The target is bacterial aspartate 1-decarboxylase.

Target sequence: MLRKVCKGKLHRVRVTQADLNYMGSITLDPALMRAARIRPYEMVQITSLENGVIWHTYAIEGQENSGVVCLNGPPARHFQPGDHAIVLSLAWIDESEWEDFTASVVFVGDHNEITSVVTSRPFDGWQDGP

Starting nanobody, numbered sequentially along its chain: EVQLVESGGGLVQPGGSLTLSCAASGFTFSRYWIAWYRQAPGKKRELVAGVNPLGDKHYMDSVKGRFTISRDNAKNSVYLQMNSLRAEDTAVYYCAAMILGPGDTPKEYWGQGTLVTVSS

Structure prediction before any mutation:
Amino acid sequence: MLRKVCKGKLHRVRVTQADLNYMGSITLDPALMRAARIRPYEMVQITSLENGVIWHTYAIEGQENSGVVCLNGPPARHFQPGDHAIVLSLAWIDESEWEDFTASVVFVGDHNEITSVVTSRPFDGWQDGP
Amino acid sequence: EVQLVESGGGLVQPGGSLTLSCAASGFTFSRYWIAWYRQAPGKKRELVAGVNPLGDKHYMDSVKGRFTISRDNAKNSVYLQMNSLRAEDTAVYYCAAMILGPGDTPKEYWGQGTLVTVSS
Repeated sequence: MLRKVCKGKLHRVRVTQADLNYMGSITLDPALMRAARIRPYEMVQITSLENGVIWHTYAIEGQENSGVVCLNGPPARHFQPGDHAIVLSLAWIDESEWEDFTASVVFVGDHNEITSVVTSRPFDGWQDGP
Repeated sequence: EVQLVESGGGLVQPGGSLTLSCAASGFTFSRYWIAWYRQAPGKKRELVAGVNPLGDKHYMDSVKGRFTISRDNAKNSVYLQMNSLRAEDTAVYYCAAMILGPGDTPKEYWGQGTLVTVSS
């Protein structure tokens, strides 16, 4: 059985640009992508902390160590520079992968610099029953 | 009792090297993000280097290539090898351990810090 899981999370990143005039995507600093286990062209879920809008799009690489978080095309109507967002990296895992499954949660400072990368290991705290 | 005890700080000349050590006890060390942070006078505390439970390492941009973090889970210890030290590396260096607990509440443990001074 496959289960859809969050394998990575960018927590409260600051939107740095919103550009209505380009194709829909999210441009991310590759350092953030690697820390949250996002590969180029992977689909991500983006939630605005300002208005609660949930958007799905693919990630593309911006400049390394720039802190860039840029919403391109139609999502730029829902996100503005200075907004905070949660970016989720999603995956389908098989039941056999569950015991080794980990998720990375990336925390950032005011300029999207990484301050910690905390690993969640759901199996360690989970019991089927007591 | 959770404890993080830093050692290895001191006075060093520019271009010199130091190794910082942090000995941990009172928690399951291997499950935590373990990192070195630093705070210079009048500045915000900033991540220097960290290593997650999977062994992935993260460095601030200004120390890449000069500093190396390593962890030894058998000894409950983390190390920061600092090479090619510069005056701007002068700060109090803190060892920290962090995990995301149930309910998404971060749990943080901090050492008391060790001073590194880089001066001619």

Every structure and outcome here is computed rather than measured, and reflects a model's judgement of the interface.

## Round 1: S30Y and L100P

The binder's Ser30, in CDR1, has no lasting contact with the target, while Leu100, in CDR3, rests against target Val105 and Val118. With S30Y and L100P, the variant underperforms the starting design in silico, and the model cannot place it reliably. Proline probably gives up hydrophobic contact and constrains the loop, though the tyrosine may contribute. The start remains the incumbent.

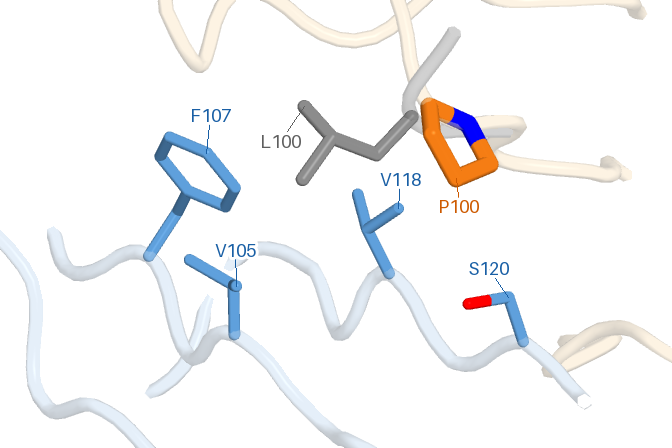
L100P, with the old side chain gray, the new one orange, and target Val105, Phe107, Val118 and Ser120 blue. These views use one predicted model apiece and draw its polar contacts as dashes; the description keeps to bonds found in a majority of the models.

## Round 2: W33Y and L100V

W33Y shrinks the CDR1 tryptophan lying across target Ser116, Val117 and Val118, and L100V shortens the leucine beside target Val105 and Val118. By the model, this pair is far less likely to bind. No dependable pose emerges, plausibly because both changes remove nonpolar surface from the same target strand.

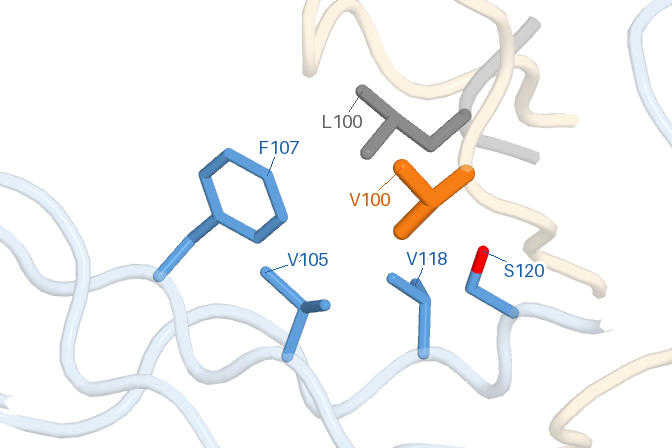
L100V beside target Val105, Phe107, Val118 and Ser120.

## Round 3: S30T and N52R

S30T alters the uninvolved CDR1 serine, and N52R replaces a CDR2 asparagine that grazes target Val117 and Thr119. The variant underperforms badly in silico, with no well-defined complex. I suspect that arginine is too bulky here, though the threonine is not tested separately.

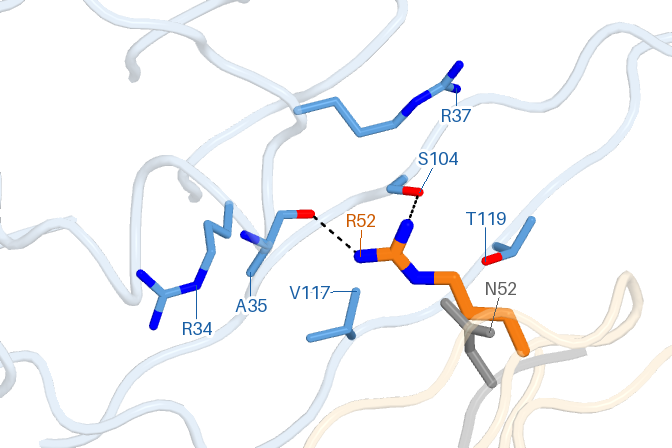
N52R among target Arg34, Arg37, Val117 and Thr119.

## Round 4: H58Y and K107I

The binder's His58, in CDR2, sits against target Ala35 and Val117, whereas Lys107, in CDR3, has no regular partner. Together, H58Y and K107I outperform the incumbent in silico, and both are carried forward. Tyr58 meets the same residues, and Ile107 stays free of the target. The larger ring may better cover the nonpolar patch between helix and strand, but the credit belongs to the pair.

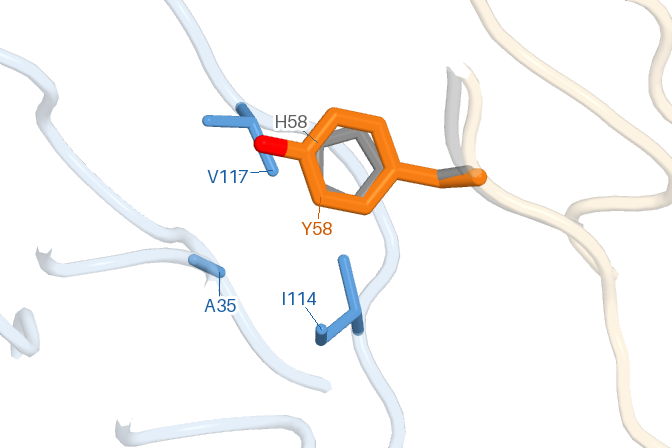
H58Y with target Ala35, Ile114 and Val117.

## Round 5: R31N and L54V

In this incumbent, CDR1 Arg31 hydrogen-bonds to target Gln127, and CDR2 Leu54 brushes target Thr102. R31N and L54V make binding much less likely, by the model, and leave the pose uncertain. The shorter side chains may fall out of reach, although such light contacts hardly explain so large a drop.

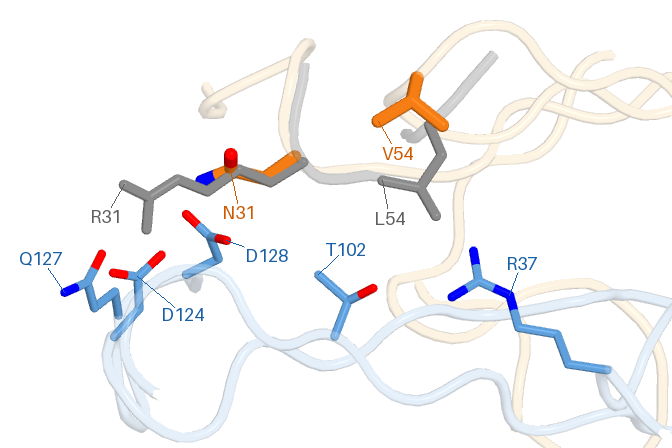
R31N and L54V laid onto the earlier design's pose, near target Arg37, Thr102 and Gln127.

## Round 6: I99E and I107S

I99E replaces a CDR3 isoleucine that only skims target Val118 and Asp128, and I107S replaces one with no persistent contact. The result is more likely to bind, by the model, and becomes the incumbent.

Glu99 still skims target Val118, and Ser107 has no partner. Elsewhere, binder Arg31, Leu100 and Pro102 gain contact with target Arg121, Ser120 and Phe123, respectively. Binder Asn52 leaves target Thr119, Leu100 leaves target Phe107, and Asp104 loses a salt bridge to target Lys9. The benefit may therefore come indirectly, from the loops settling differently.

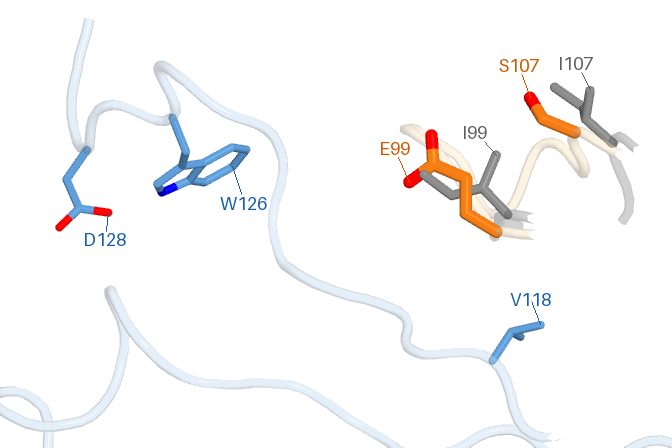
I99E and I107S with target Val118, Trp126 and Asp128.

## Round 7: M98Q and D104T

In CDR3, Met98 lightly touches target Ser116 and Val118, and Asp104 hydrogen-bonds to target Ser120. The variant carrying M98Q and D104T greatly underperforms in silico and has no trustworthy pose. A polar amide may suit the valine's surroundings less than methionine does, and threonine may not preserve the hydrogen bond.

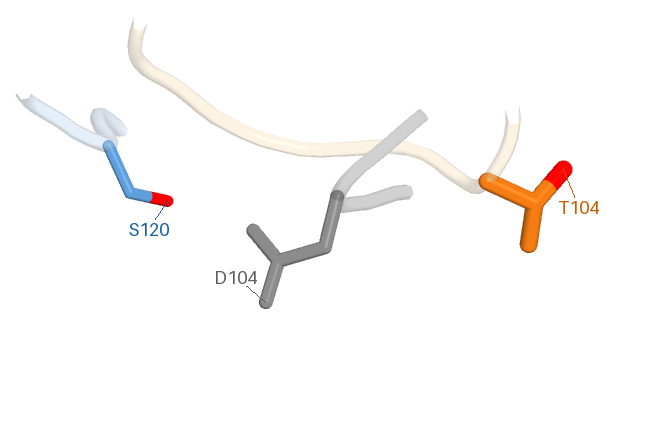
D104T superimposed on the earlier design's pose, beside target Ser120.

## Round 8: W33F and M98I

W33F reduces the ring covering target Ser116 through Val118, while M98I puts a branched side chain where methionine grazes that stretch. By the model, binding becomes far less likely, and no convincing arrangement is found. Since the old residues share target partners, altering both shapes could spoil a joint fit against the strand.

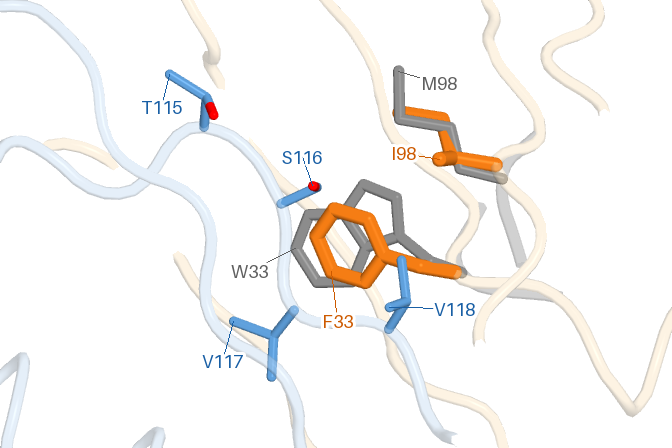
W33F and M98I laid onto the earlier design's pose, along target Thr115 to Val118.

## Round 9: Y58F and L100K

Y58F removes the hydroxyl from a ring nestled against target Ala35, Ile114 and Val117. L100K introduces a charge where leucine meets target Val105, Val118 and Ser120. This combination underperforms by a wide margin in silico, without a settled pose. Burying lysine among valines seems the likelier cost, so the hydroxyl's value remains open.

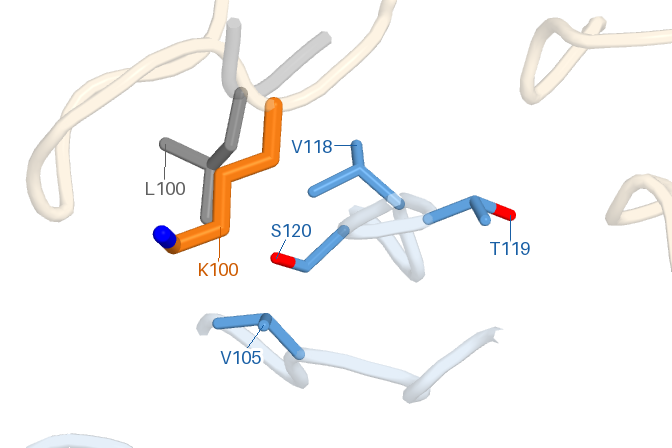
L100K with target Val105, Val118, Thr119 and Ser120.

## Round 10: P53A and S107I

P53A replaces the CDR2 proline leaning on target Thr119, and S107I restores isoleucine at a position without lasting contacts. The variant outperforms the incumbent in silico and takes its place.

Ala53 just reaches target Thr119 and Arg121, and Ile107 remains unengaged. Binder Leu100 gains a main-chain hydrogen bond to the backbone of target Thr119, while Pro102 leaves target Phe123. Removing the proline ring may let the backbones approach more closely, though neither change is isolated.

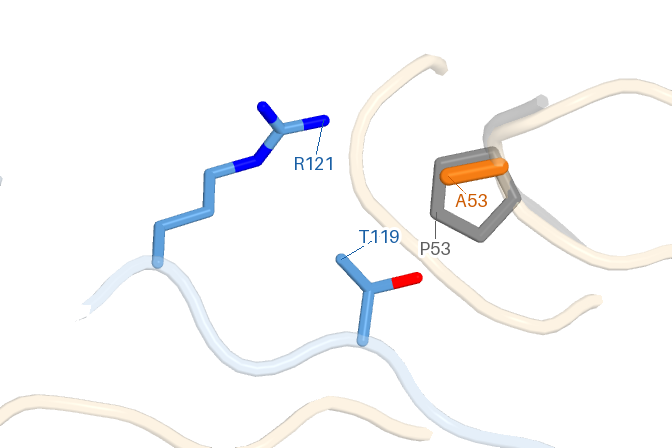
P53A next to target Thr119 and Arg121.

## Round 11: W33M and M98W

W33M and M98W swap the tryptophan spanning target Ser116 to Val118 with the methionine at the fringe of that patch. The swap is much less likely to bind, by the model, which finds no reliable placement. Composition is unchanged, so the location of the large flat ring appears to matter.

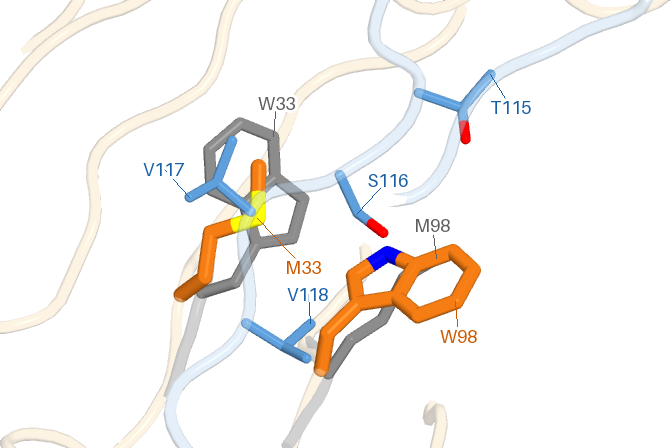
W33M and M98W overlaid on the earlier design's pose, with target Thr115 to Val118.

## Round 12: W33F and L54D

W33F again trims the ring over target Ser116 to Val118, now alongside L54D, where leucine brushes target Thr102. In silico, the pair underperforms the incumbent.

Phe33 keeps the tryptophan's partners, and Asp54 forms a salt bridge with target Arg37 and a hydrogen bond with target Thr102. However, binder Tyr58 loses target Ile114, and Leu100 loses both its backbone bond to target Thr119 and its contact with target Ser120. The new polar interactions apparently cannot repay a looser fit along the strand.

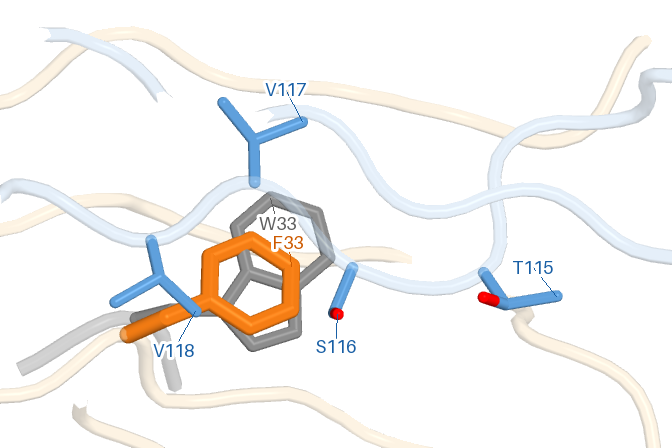
W33F against target Thr115, Ser116, Val117 and Val118.

## Round 13: R31H and L100Y

Binder Arg31 lies against the similarly charged target Arg121 and forms a salt bridge with target Asp124. Leu100 contacts target Val105, Val118 and Ser120, and bonds to the backbone of target Thr119. With R31H and L100Y, the design is far less likely to bind, by the model.

His31 retains only the contact with target Arg121. Tyr100 reaches target Val105, Phe107 and Ser120 but loses Val118 and the backbone bond. Binder Ala53 settles onto target Thr119, while Asp104 releases target Ser120. The bulky tyrosine probably pushes CDR3 out of position.

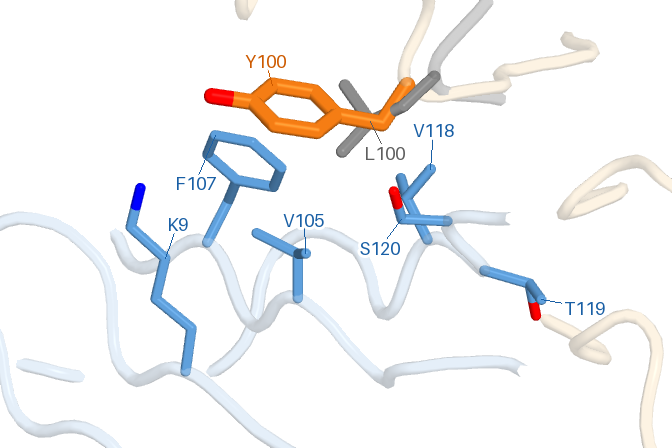
L100Y among target Val105, Phe107, Val118, Thr119 and Ser120.

## Round 14: R31S and N52D

R31S removes the arginine beside target Arg121 and Asp124, and N52D puts an acid where asparagine grazes target Val117. The variant performs about level with the incumbent in silico and is not kept.

Ser31 has no stable partner, while Asp52 sits more firmly on target Val117. Binder Ala53, Leu54 and Leu100 gain contact with target Thr119, Thr102 and Phe107, respectively. Against that, Tyr58 leaves target Ile114, and the hydrogen bonds from binder Leu100 and Asp104 disappear. Gains and losses may cancel, and Arg31 looks dispensable in this setting.

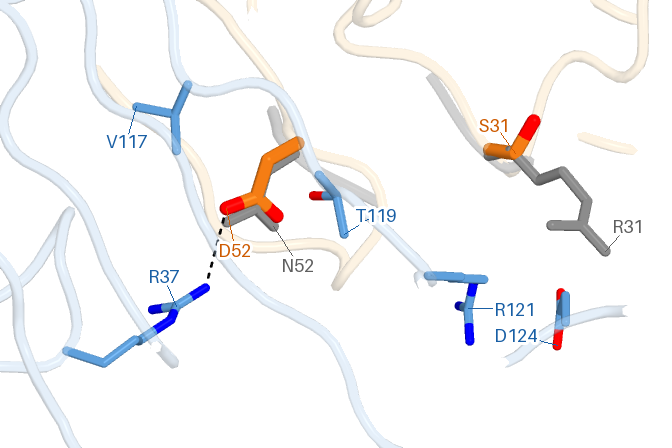
R31S and N52D with target Arg37, Val117, Arg121 and Asp124.

## Round 15: W33R and P102G

W33R replaces the ring on target Ser116 to Val118, and P102G replaces a CDR3 proline that now lacks a consistent contact. The variant underperforms severely in silico, and its position on the target is unresolved. Arginine is probably a poor cover for the valines, and glycine may also loosen the loop.

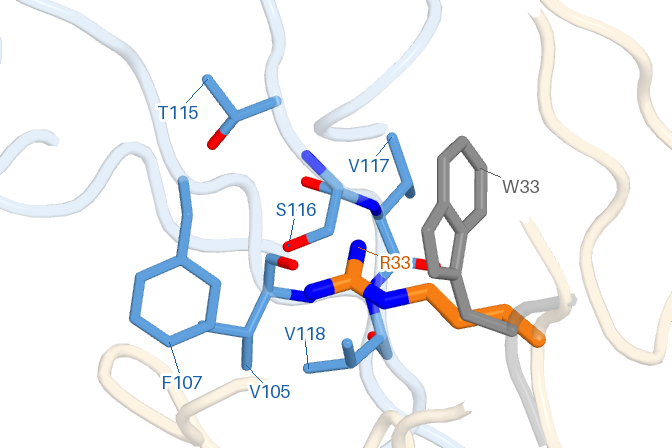
W33R laid onto the earlier design's pose, near target Val105, Phe107 and Thr115 to Val118.

## Round 16: L100I and D104T

L100I moves the branch point of the side chain touching target Val105, Val118 and Ser120. D104T replaces the aspartate that hydrogen-bonds to that serine. By the model, this variant is less likely to bind.

Ile100 keeps the valines and adds target Phe107, but loses target Ser120 and the backbone bond to target Thr119. Thr104 finds no partner. Binder Ala53 gains contact with target Thr119, and Tyr58 loses target Ile114. Preserving hydrophobicity seems insufficient when these hydrogen bonds go.

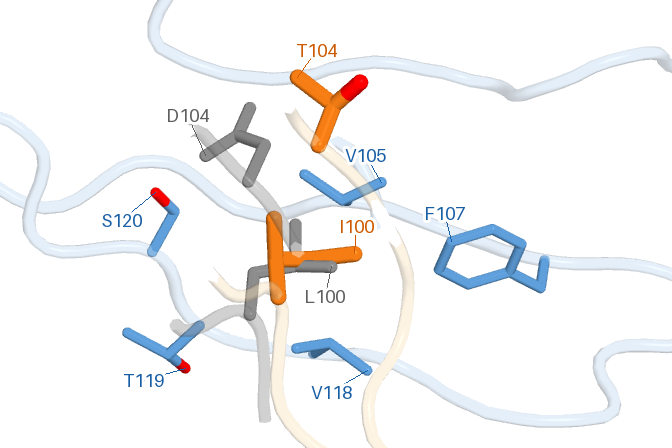
L100I and D104T with target Val105, Phe107, Val118 and Ser120.

## Round 17: N52L and D104Q

Binder Asn52 lightly meets target Val117, and Asp104 bonds to target Ser120. N52L with D104Q underperforms heavily in silico, giving no credible pose. Leucine may crowd a site that suits small polar residues, while glutamine changes both charge and reach; either could be responsible.

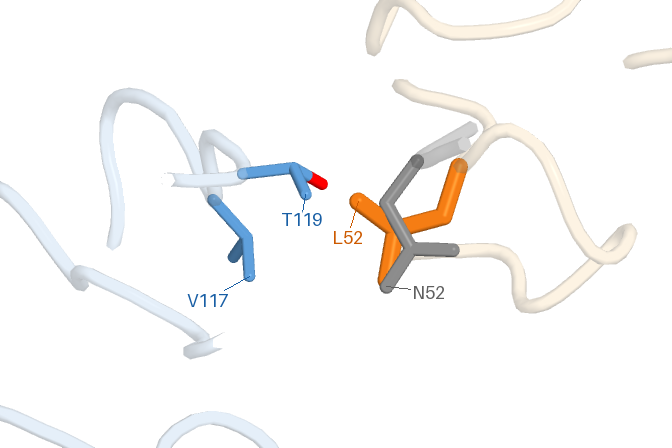
N52L superimposed on the earlier design's pose, beside target Val117 and Thr119.

## Round 18: A53H and Y58V

A53H enlarges the alanine skimming target Thr119 and Arg121, and Y58V removes the ring against target Ala35, Ile114 and Val117. Binding is far less likely, by the model, so the incumbent stays.

His53 lies against target Thr102 and Thr119 and hydrogen-bonds to both. Val58, however, reaches only target Ile114, and framework Lys44 loses its salt bridge to target Asp110. The loss of aromatic coverage probably outweighs whatever the histidine adds.

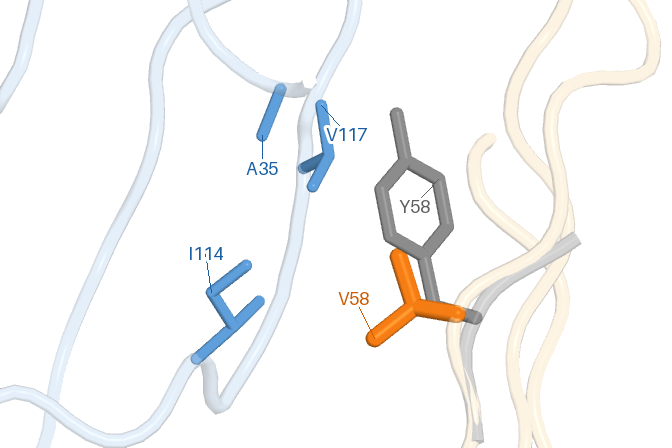
Y58V with target Ala35, Ile114 and Val117.

## The final design and what the target favors

The best design is the round 10 variant, which carries P53A, H58Y, I99E and K107I and far outperforms the start in silico, with a confidently predicted interface.

Final sequence: EVQLVESGGGLVQPGGSLTLSCAASGFTFSRYWIAWYRQAPGKKRELVAGVNALGDKYYMDSVKGRFTISRDNAKNSVYLQMNSLRAEDTAVYYCAAMELGPGDTPIEYWGQGTLVTVSS

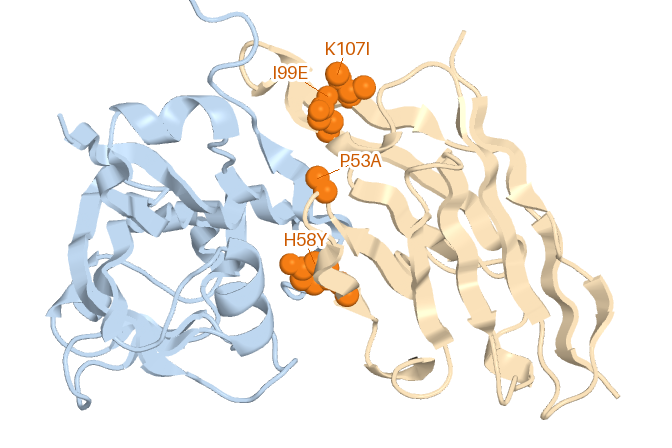
The final complex, with the target pale blue, the binder pale orange and side chains that differ from the start as orange spheres.

The predictions favor a binder that covers the target strand from Thr115 to Ser120 with closely fitting nonpolar side chains. They prefer tryptophan at binder position 33, an aromatic ring such as tyrosine at 58, and leucine at 100, with its backbone bonded to target Thr119. Every variant replacing Trp33 or Leu100 underperforms in silico, although changes always come in pairs, so individual preferences are inferred.

Polar contacts surround this core: binder Asp104 with target Ser120, and framework Tyr37, Lys44 and Asp61 with the target's Thr115 backbone, Asp110 and Asn65, respectively. Framework Leu47 adds nonpolar contact with target Ile114 and Thr115. The model also appears to favor a small polar residue at binder position 52, alanine at 53 and methionine at 98. It accommodates glutamate at 99 and shows no clear preference at 107.

The predictions argue against charged or reshaped side chains at binder positions 33 and 100, a small one at 58, bulkier ones at 52, and any peripheral polar contact gained at the expense of the fit along the strand.